The surface that the nanobody covered lay on the helices of an LTXXQ motif family protein from Roseinatronobacter, where nonpolar side chains mixed with polar and charged ones. Nothing was measured: every structure and outcome here was computed.

Target sequence: MKSRDRLQKMRALTQMIRDHDMARLQRLTAAQNLTREKLAQLPVRAQMNIDPALFSVQQAHLHWSAQQMMHLNLLLARQRAALIEQRAKTARSFGRADAVARLLDHKT

Starting nanobody: DVQLVESGGGSVQAGGSLRLSCAASGKTSSIDTMGWFRQAPGKEREGVAAGRTRSGSTYYADSVKGRFTVSLDNAENTVYLQMNSLKPEDTALYYCAALTPNLPLSIDEALYLYWGQGTQVTVSS

Residues are numbered sequentially along each chain, not by an antibody scheme. The binder met the target through its CDR3 loop, reaching one helical stretch from Met22 to Asn33 and another from Arg87 to Phe94. Each trial made swaps in the parent sequence, meaning the best binder so far.

## Trial 1: positions 108 and 113

The binder received glutamate in place of Asp108, which touched target Met22 and hydrogen-bonded to Gln26, and glutamine in place of Leu113, which rested on target Arg87. The result was a tighter predicted binder than the parent sequence, and both swaps were carried forward.

Glu108 kept the old contacts and also lay against Gln26, while Gln113 still met Arg87. Glutamate's extra methylene may have improved its reach, but neither swap was tested alone.

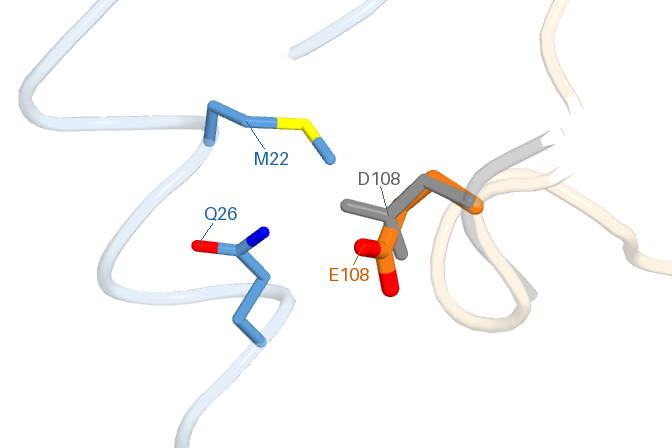
Glutamate in place of Asp108 beside target Met22 and Gln26, with the old side chain gray, the new one orange and target residues blue. Each close-up shows one of several predicted models, with close polar atoms joined by dashes; only those that persist from model to model count as bonds in the text.

## Trial 2: positions 110 and 111

Isoleucine went in place of Ala110, and phenylalanine in place of Leu111. The alanine sat against target Leu25, Gln26 and Thr29, with a backbone hydrogen bond to Arg87; the leucine touched target Met22. Judged against the parent sequence, the variant's modelled hold was far looser.

No reliable bound arrangement emerged. Branched isoleucine may have crowded the alanine's space, though this trial could not separate the swaps.

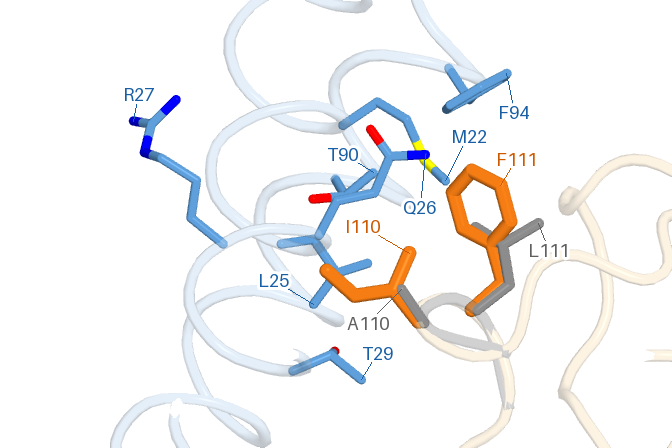
Isoleucine at 110 and phenylalanine at 111, overlaid on the parent's pose, with target Met22, Leu25, Gln26, Arg27, Thr29, Thr90 and Phe94.

## Trial 3: positions 108 and 111

This trial put leucine in place of Glu108, the partner of target Met22 and Gln26, and threonine in place of Leu111, also on Met22. With these swaps, affinity was expected to fall steeply.

The binder could not be placed with confidence. Leucine's side chain cannot hydrogen-bond to Gln26, and threonine offers methionine less nonpolar surface, so either could have contributed.

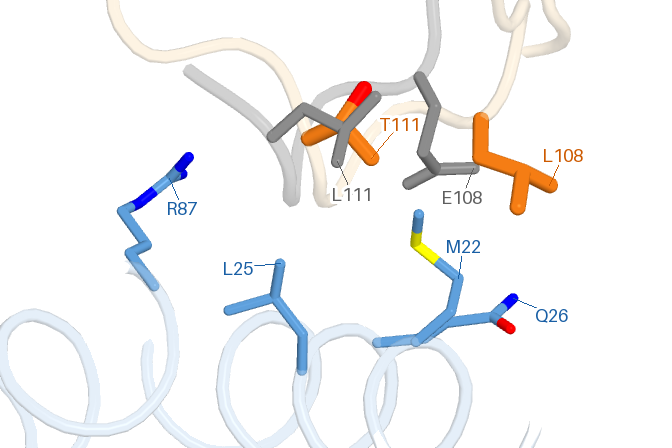
Leucine at 108 and threonine at 111, with target Met22, Leu25, Gln26 and Arg87.

## Trial 4: position 111

Glycine in place of Leu111 removed a side chain that lay on target Met22. This swap greatly weakened predicted binding.

The pose was uncertain, but the loss belonged to this position alone. Glycine probably gave up a useful nonpolar contact and may also have made the loop floppier.

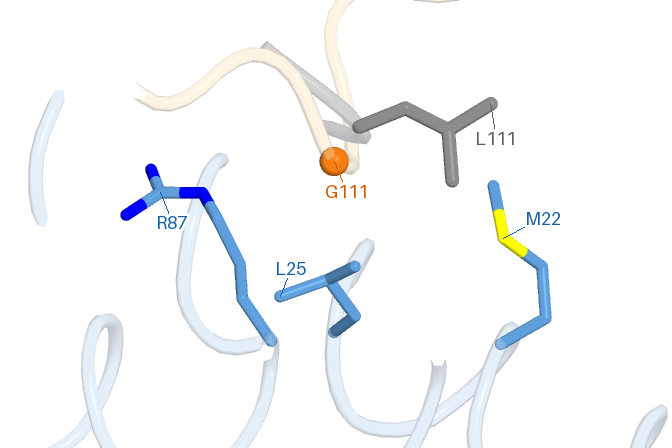
Glycine at 111, overlaid on the parent's pose, with target Met22, Leu25 and Arg87.

## Trial 5: positions 55 and 110

Aspartate went in place of the binder's Ser55, a CDR2 residue without a consistent target contact, and valine in place of Ala110, which faced target Leu25, Gln26 and Thr29. In the computational screen, the pair was predicted to weaken binding severely.

No dependable complex was obtained. Valine's added bulk at the interface was the likelier cause, although the new charge could not be excluded.

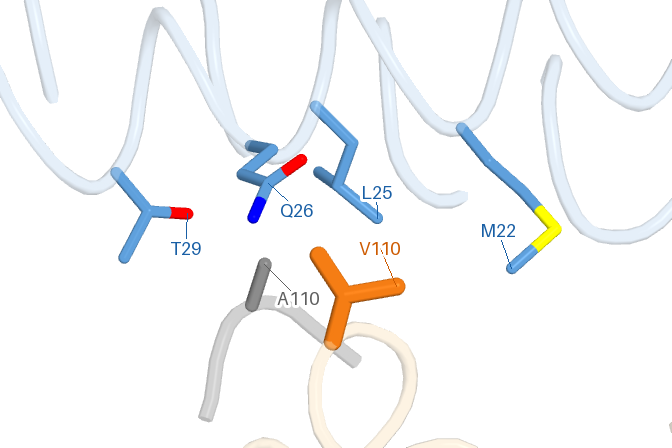
Valine at 110, with target Met22, Leu25, Gln26 and Thr29.

## Trial 6: positions 102 and 111

Under evaluation were glutamate in place of Asn102, which grazed target Ala91, and isoleucine in place of Leu111, on target Met22. The result was a far looser predicted binder than the parent sequence.

Its contacts could not be established. Isoleucine matches leucine in size but branches nearer the backbone, so shape at 111 may have mattered, as may charge at 102.

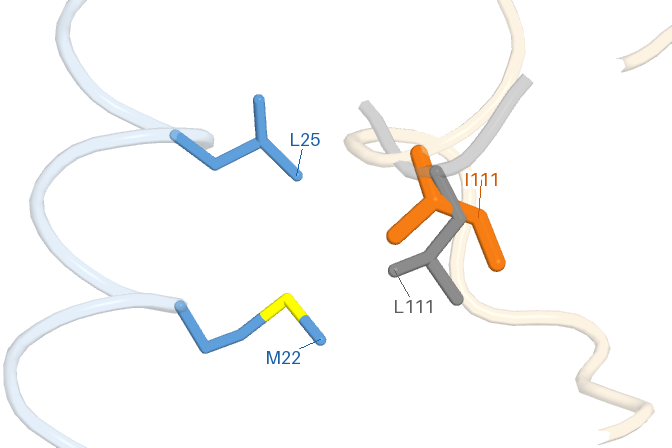
Isoleucine at 111, with target Met22 and Leu25.

## Trial 7: positions 110 and 113

The binder took threonine in place of Ala110, nestled against target Leu25, Gln26 and Thr29, and phenylalanine in place of Gln113, on target Arg87. Compared with the parent sequence, its computed grip was much looser.

The prediction settled on no clear pose. Threonine branches as valine and isoleucine do, again suggesting crowding at 110, but the ring at 113 may have shared the blame.

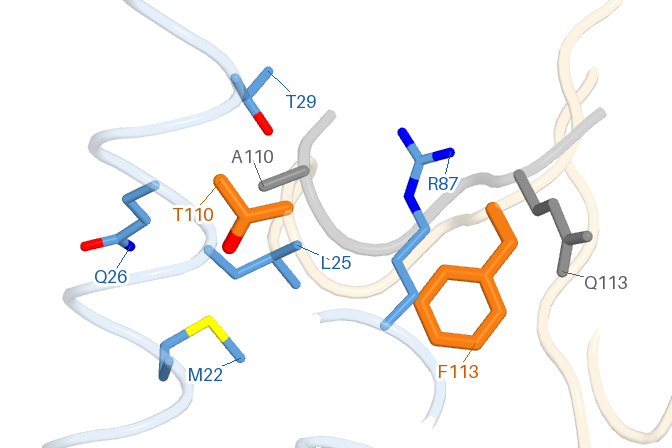
Threonine at 110 and phenylalanine at 113, with target Met22, Leu25, Gln26, Thr29 and Arg87.

## Trial 8: position 110

Tryptophan in place of Ala110 put a double ring where a methyl group had faced target Leu25, Gln26 and Thr29. With this swap alone, affinity was expected to decrease.

There was no trustworthy pose to inspect. Limited room would fit every replacement tried here, yet the largest side chain cost less than the earlier paired swaps, so size alone did not explain the losses.

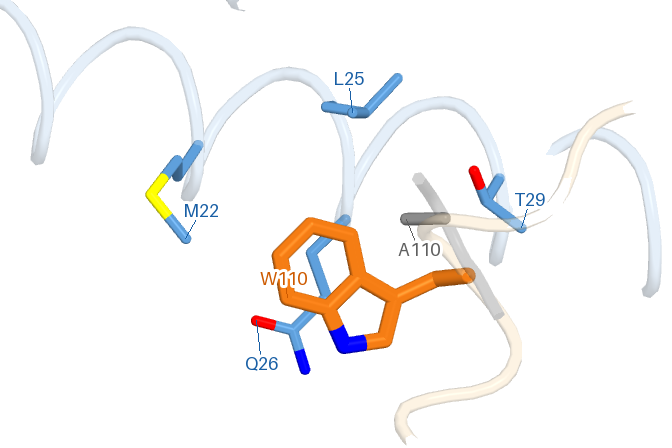
Tryptophan at 110, with target Met22, Leu25, Gln26 and Thr29.

## Trial 9: position 111

The parent sequence, still that from trial 1, received phenylalanine in place of Leu111, whose only target partner was Met22. This swap greatly strengthened predicted binding and was carried forward.

Phe111 touched target Met22, Leu25 and Phe94, although binder Glu108 no longer lay against Gln26. The broad ring apparently filled a nonpolar patch spanning both helical stretches. Since trial 2 included this same swap, its loss now pointed to Ile110, alone or in combination with the ring.

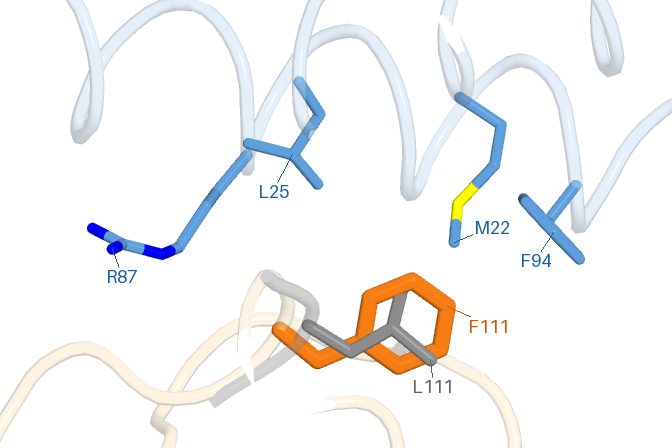
Phenylalanine at 111, with target Met22, Leu25, Arg87 and Phe94.

## Trial 10: positions 102 and 111

Phenylalanine went in place of Asn102, which brushed target Ala91, and leucine in place of Phe111, which bridged target Met22, Leu25 and Phe94. The screen predicted much weaker binding.

The variant's placement was unresolved. Undoing the previous gain could account for the drop, leaving the effect of Phe102 unknown.

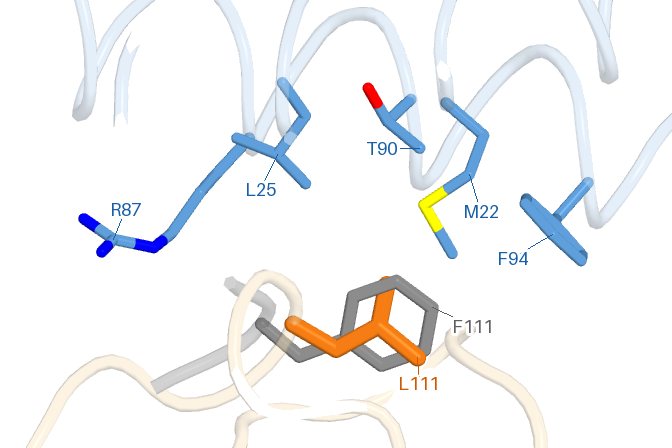
Leucine at 111, with target Met22, Leu25, Arg87, Thr90 and Phe94.

## Trial 11: positions 104 and 111

The swaps evaluated were leucine in place of Pro104, on target Phe94, and tyrosine in place of Phe111, on target Met22, Leu25 and Phe94. They gave a far looser modelled binder than the parent sequence.

No convincing pose was found. Losing proline may have relaxed the loop, or tyrosine's hydroxyl may have been costly to bury among nonpolar residues.

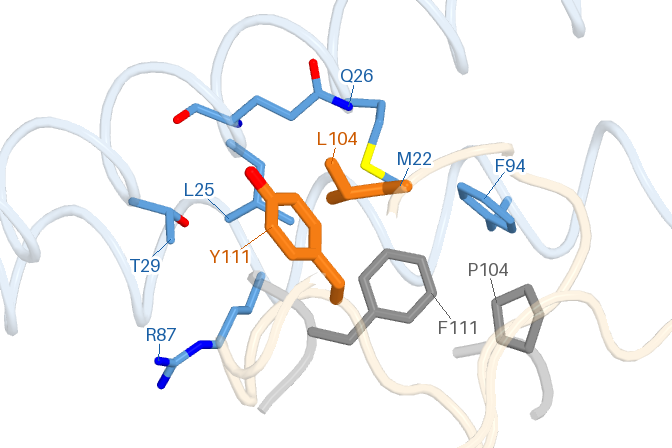
Leucine at 104 and tyrosine at 111, with target Met22, Leu25, Gln26, Thr29, Arg87 and Phe94.

## Trial 12: positions 111 and 113

This trial paired leucine in place of Phe111, which met target Met22, Leu25 and Phe94, with methionine in place of Gln113, on target Arg87. Judged against the parent sequence, the predicted hold was far looser.

Leu111 reached only Met22, while Met113 stayed on Arg87. Binder Glu108 settled against target Gln26 again, but binder Tyr112 lost a backbone hydrogen bond to Arg87. The missing ring was the likeliest cause, though methionine may have contributed.

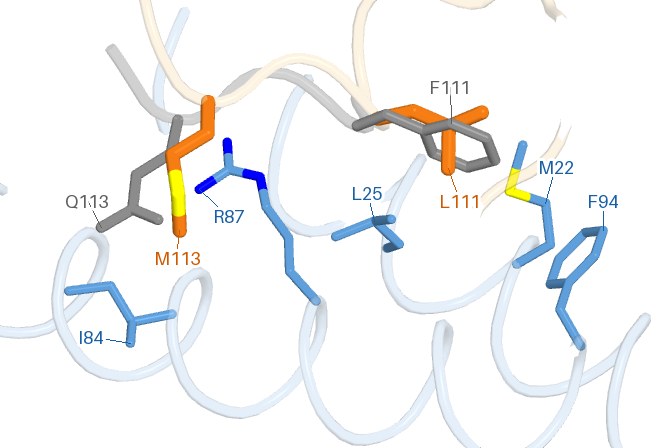
Leucine at 111 and methionine at 113, with target Met22, Leu25, Ile84, Arg87 and Phe94.

## Trial 13: positions 101 and 109

Alanine went in place of Pro101, which leaned on target Arg87, and proline in place of Glu109, which hydrogen-bonded to target Asn33. With both swaps, affinity was expected to drop sharply.

The complex was too uncertain to read. Proline cannot reproduce glutamate's side-chain hydrogen bond, and removing one proline while adding another may have reshaped the loop.

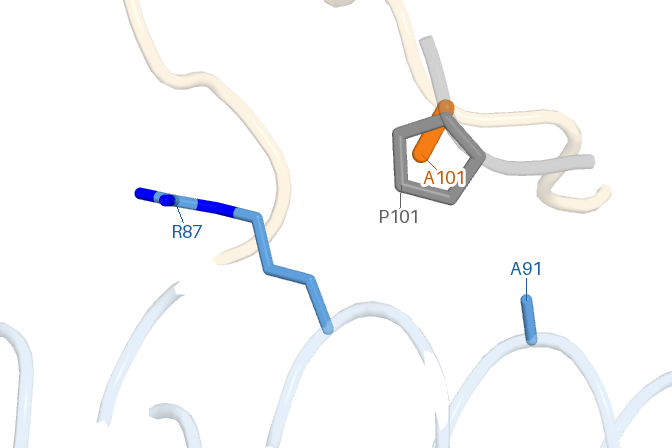
Alanine at 101, with target Arg87 and Ala91.

## Trial 14: positions 101 and 103

The binder received aspartate in place of Pro101, on target Arg87, and phenylalanine in place of Leu103, on target Thr90 and Ala91. Together these swaps strengthened computed binding, and both entered the parent sequence.

Phe103 kept leucine's partners and added target Arg87 and Phe94, while Asp101 only skimmed target Arg87, Ala88 and Ala91. The ring's wider coverage plausibly helped, as might a negative charge near arginine, but neither was isolated.

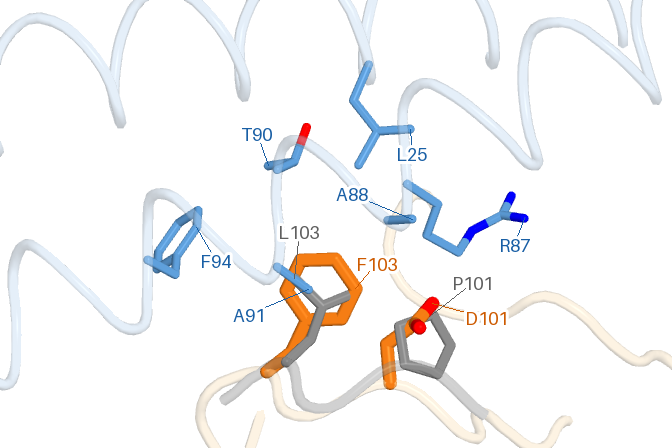
Aspartate at 101 and phenylalanine at 103, with target Leu25, Arg87, Ala88, Thr90, Ala91 and Phe94.

## Trial 15: positions 103 and 112

Threonine went in place of Phe103, which covered target Arg87, Thr90, Ala91 and Phe94, and leucine in place of Tyr112, lightly touching Arg87. In the screen, the pair was predicted to weaken binding greatly.

No pose could be trusted. Threonine was probably too small and polar to replace the ring, although tyrosine may also have supported the loop.

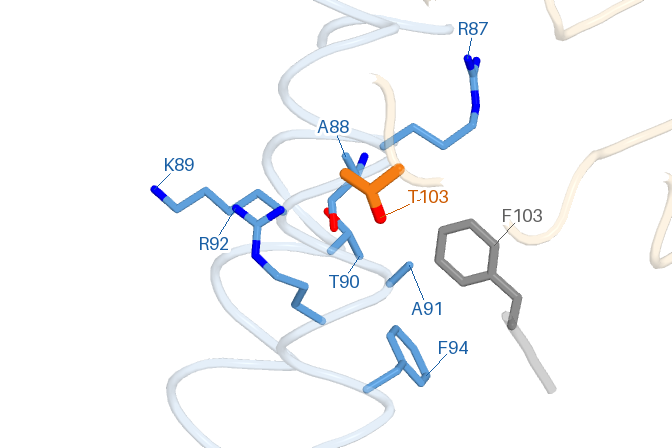
Threonine at 103, overlaid on the parent's pose, with target residues including Arg87, Thr90, Ala91 and Phe94.

## Trial 16: positions 111 and 113

Under evaluation were leucine in place of Phe111, against target Met22, Leu25 and Phe94, and isoleucine in place of Gln113, against target Arg87. The result was a looser predicted binder than the parent sequence.

Leu111 again held only Met22. Ile113 kept its contact with Arg87, but binder Phe103 lost its own. Reduced nonpolar coverage at 111 probably mattered, with isoleucine's share unknown.

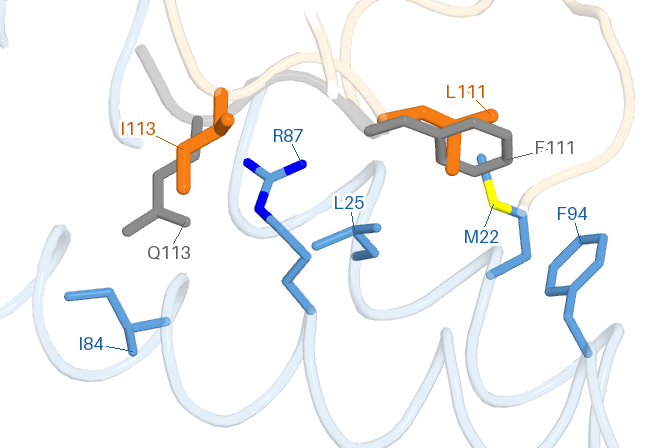
Leucine at 111 and isoleucine at 113, with target Met22, Leu25, Ile84, Arg87 and Phe94.

## What the predictions favored

The best design came from trial 14: DVQLVESGGGSVQAGGSLRLSCAASGKTSSIDTMGWFRQAPGKEREGVAAGRTRSGSTYYADSVKGRFTVSLDNAENTVYLQMNSLKPEDTALYYCAALTDNFPLSIEEAFYQYWGQGTQVTVSS

It carried Asp101, Phe103, Glu108, Phe111 and Gln113, and was predicted to bind far more tightly than the starting nanobody. Confidence in its interface was moderate, and the binder's framework Arg45 lay near target Arg36, a possible repulsion that no trial tested.

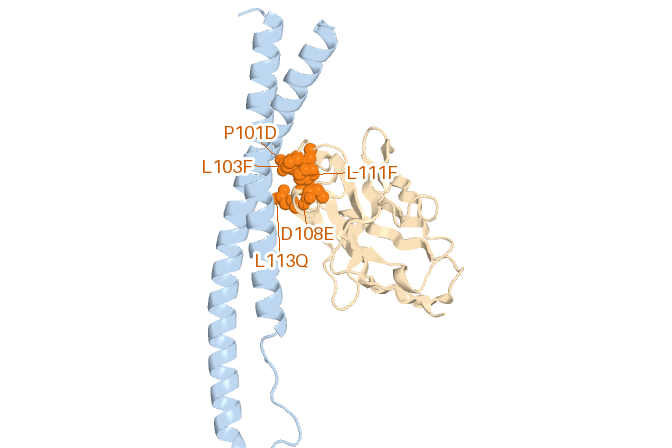
The final complex, with the target pale blue, the binder pale orange and side chains changed from the start as orange spheres.

Above all, the predictions favored phenylalanine at binder position 111, spanning target Met22, Leu25 and Phe94. They also favored a second phenylalanine at 103, introduced with Asp101, covering target Arg87, Thr90, Ala91 and Phe94. Position 110 did best as a small alanine, close against the target helix and with its backbone bonded to target Arg87.

Support for the surrounding positions came only from paired swaps. The favored binder had glutamates at 108 and 109 to hydrogen-bond with target Gln26 and Asn33, proline at 104 against target Phe94, and glutamine at 113 along target Arg87.

The predictions argued against enlarging 110 or putting a smaller, nonaromatic residue at 111. Less directly, they disfavored tyrosine at 111, a small polar residue at 103, removing the proline at 104 and giving up either glutamate's hydrogen bond.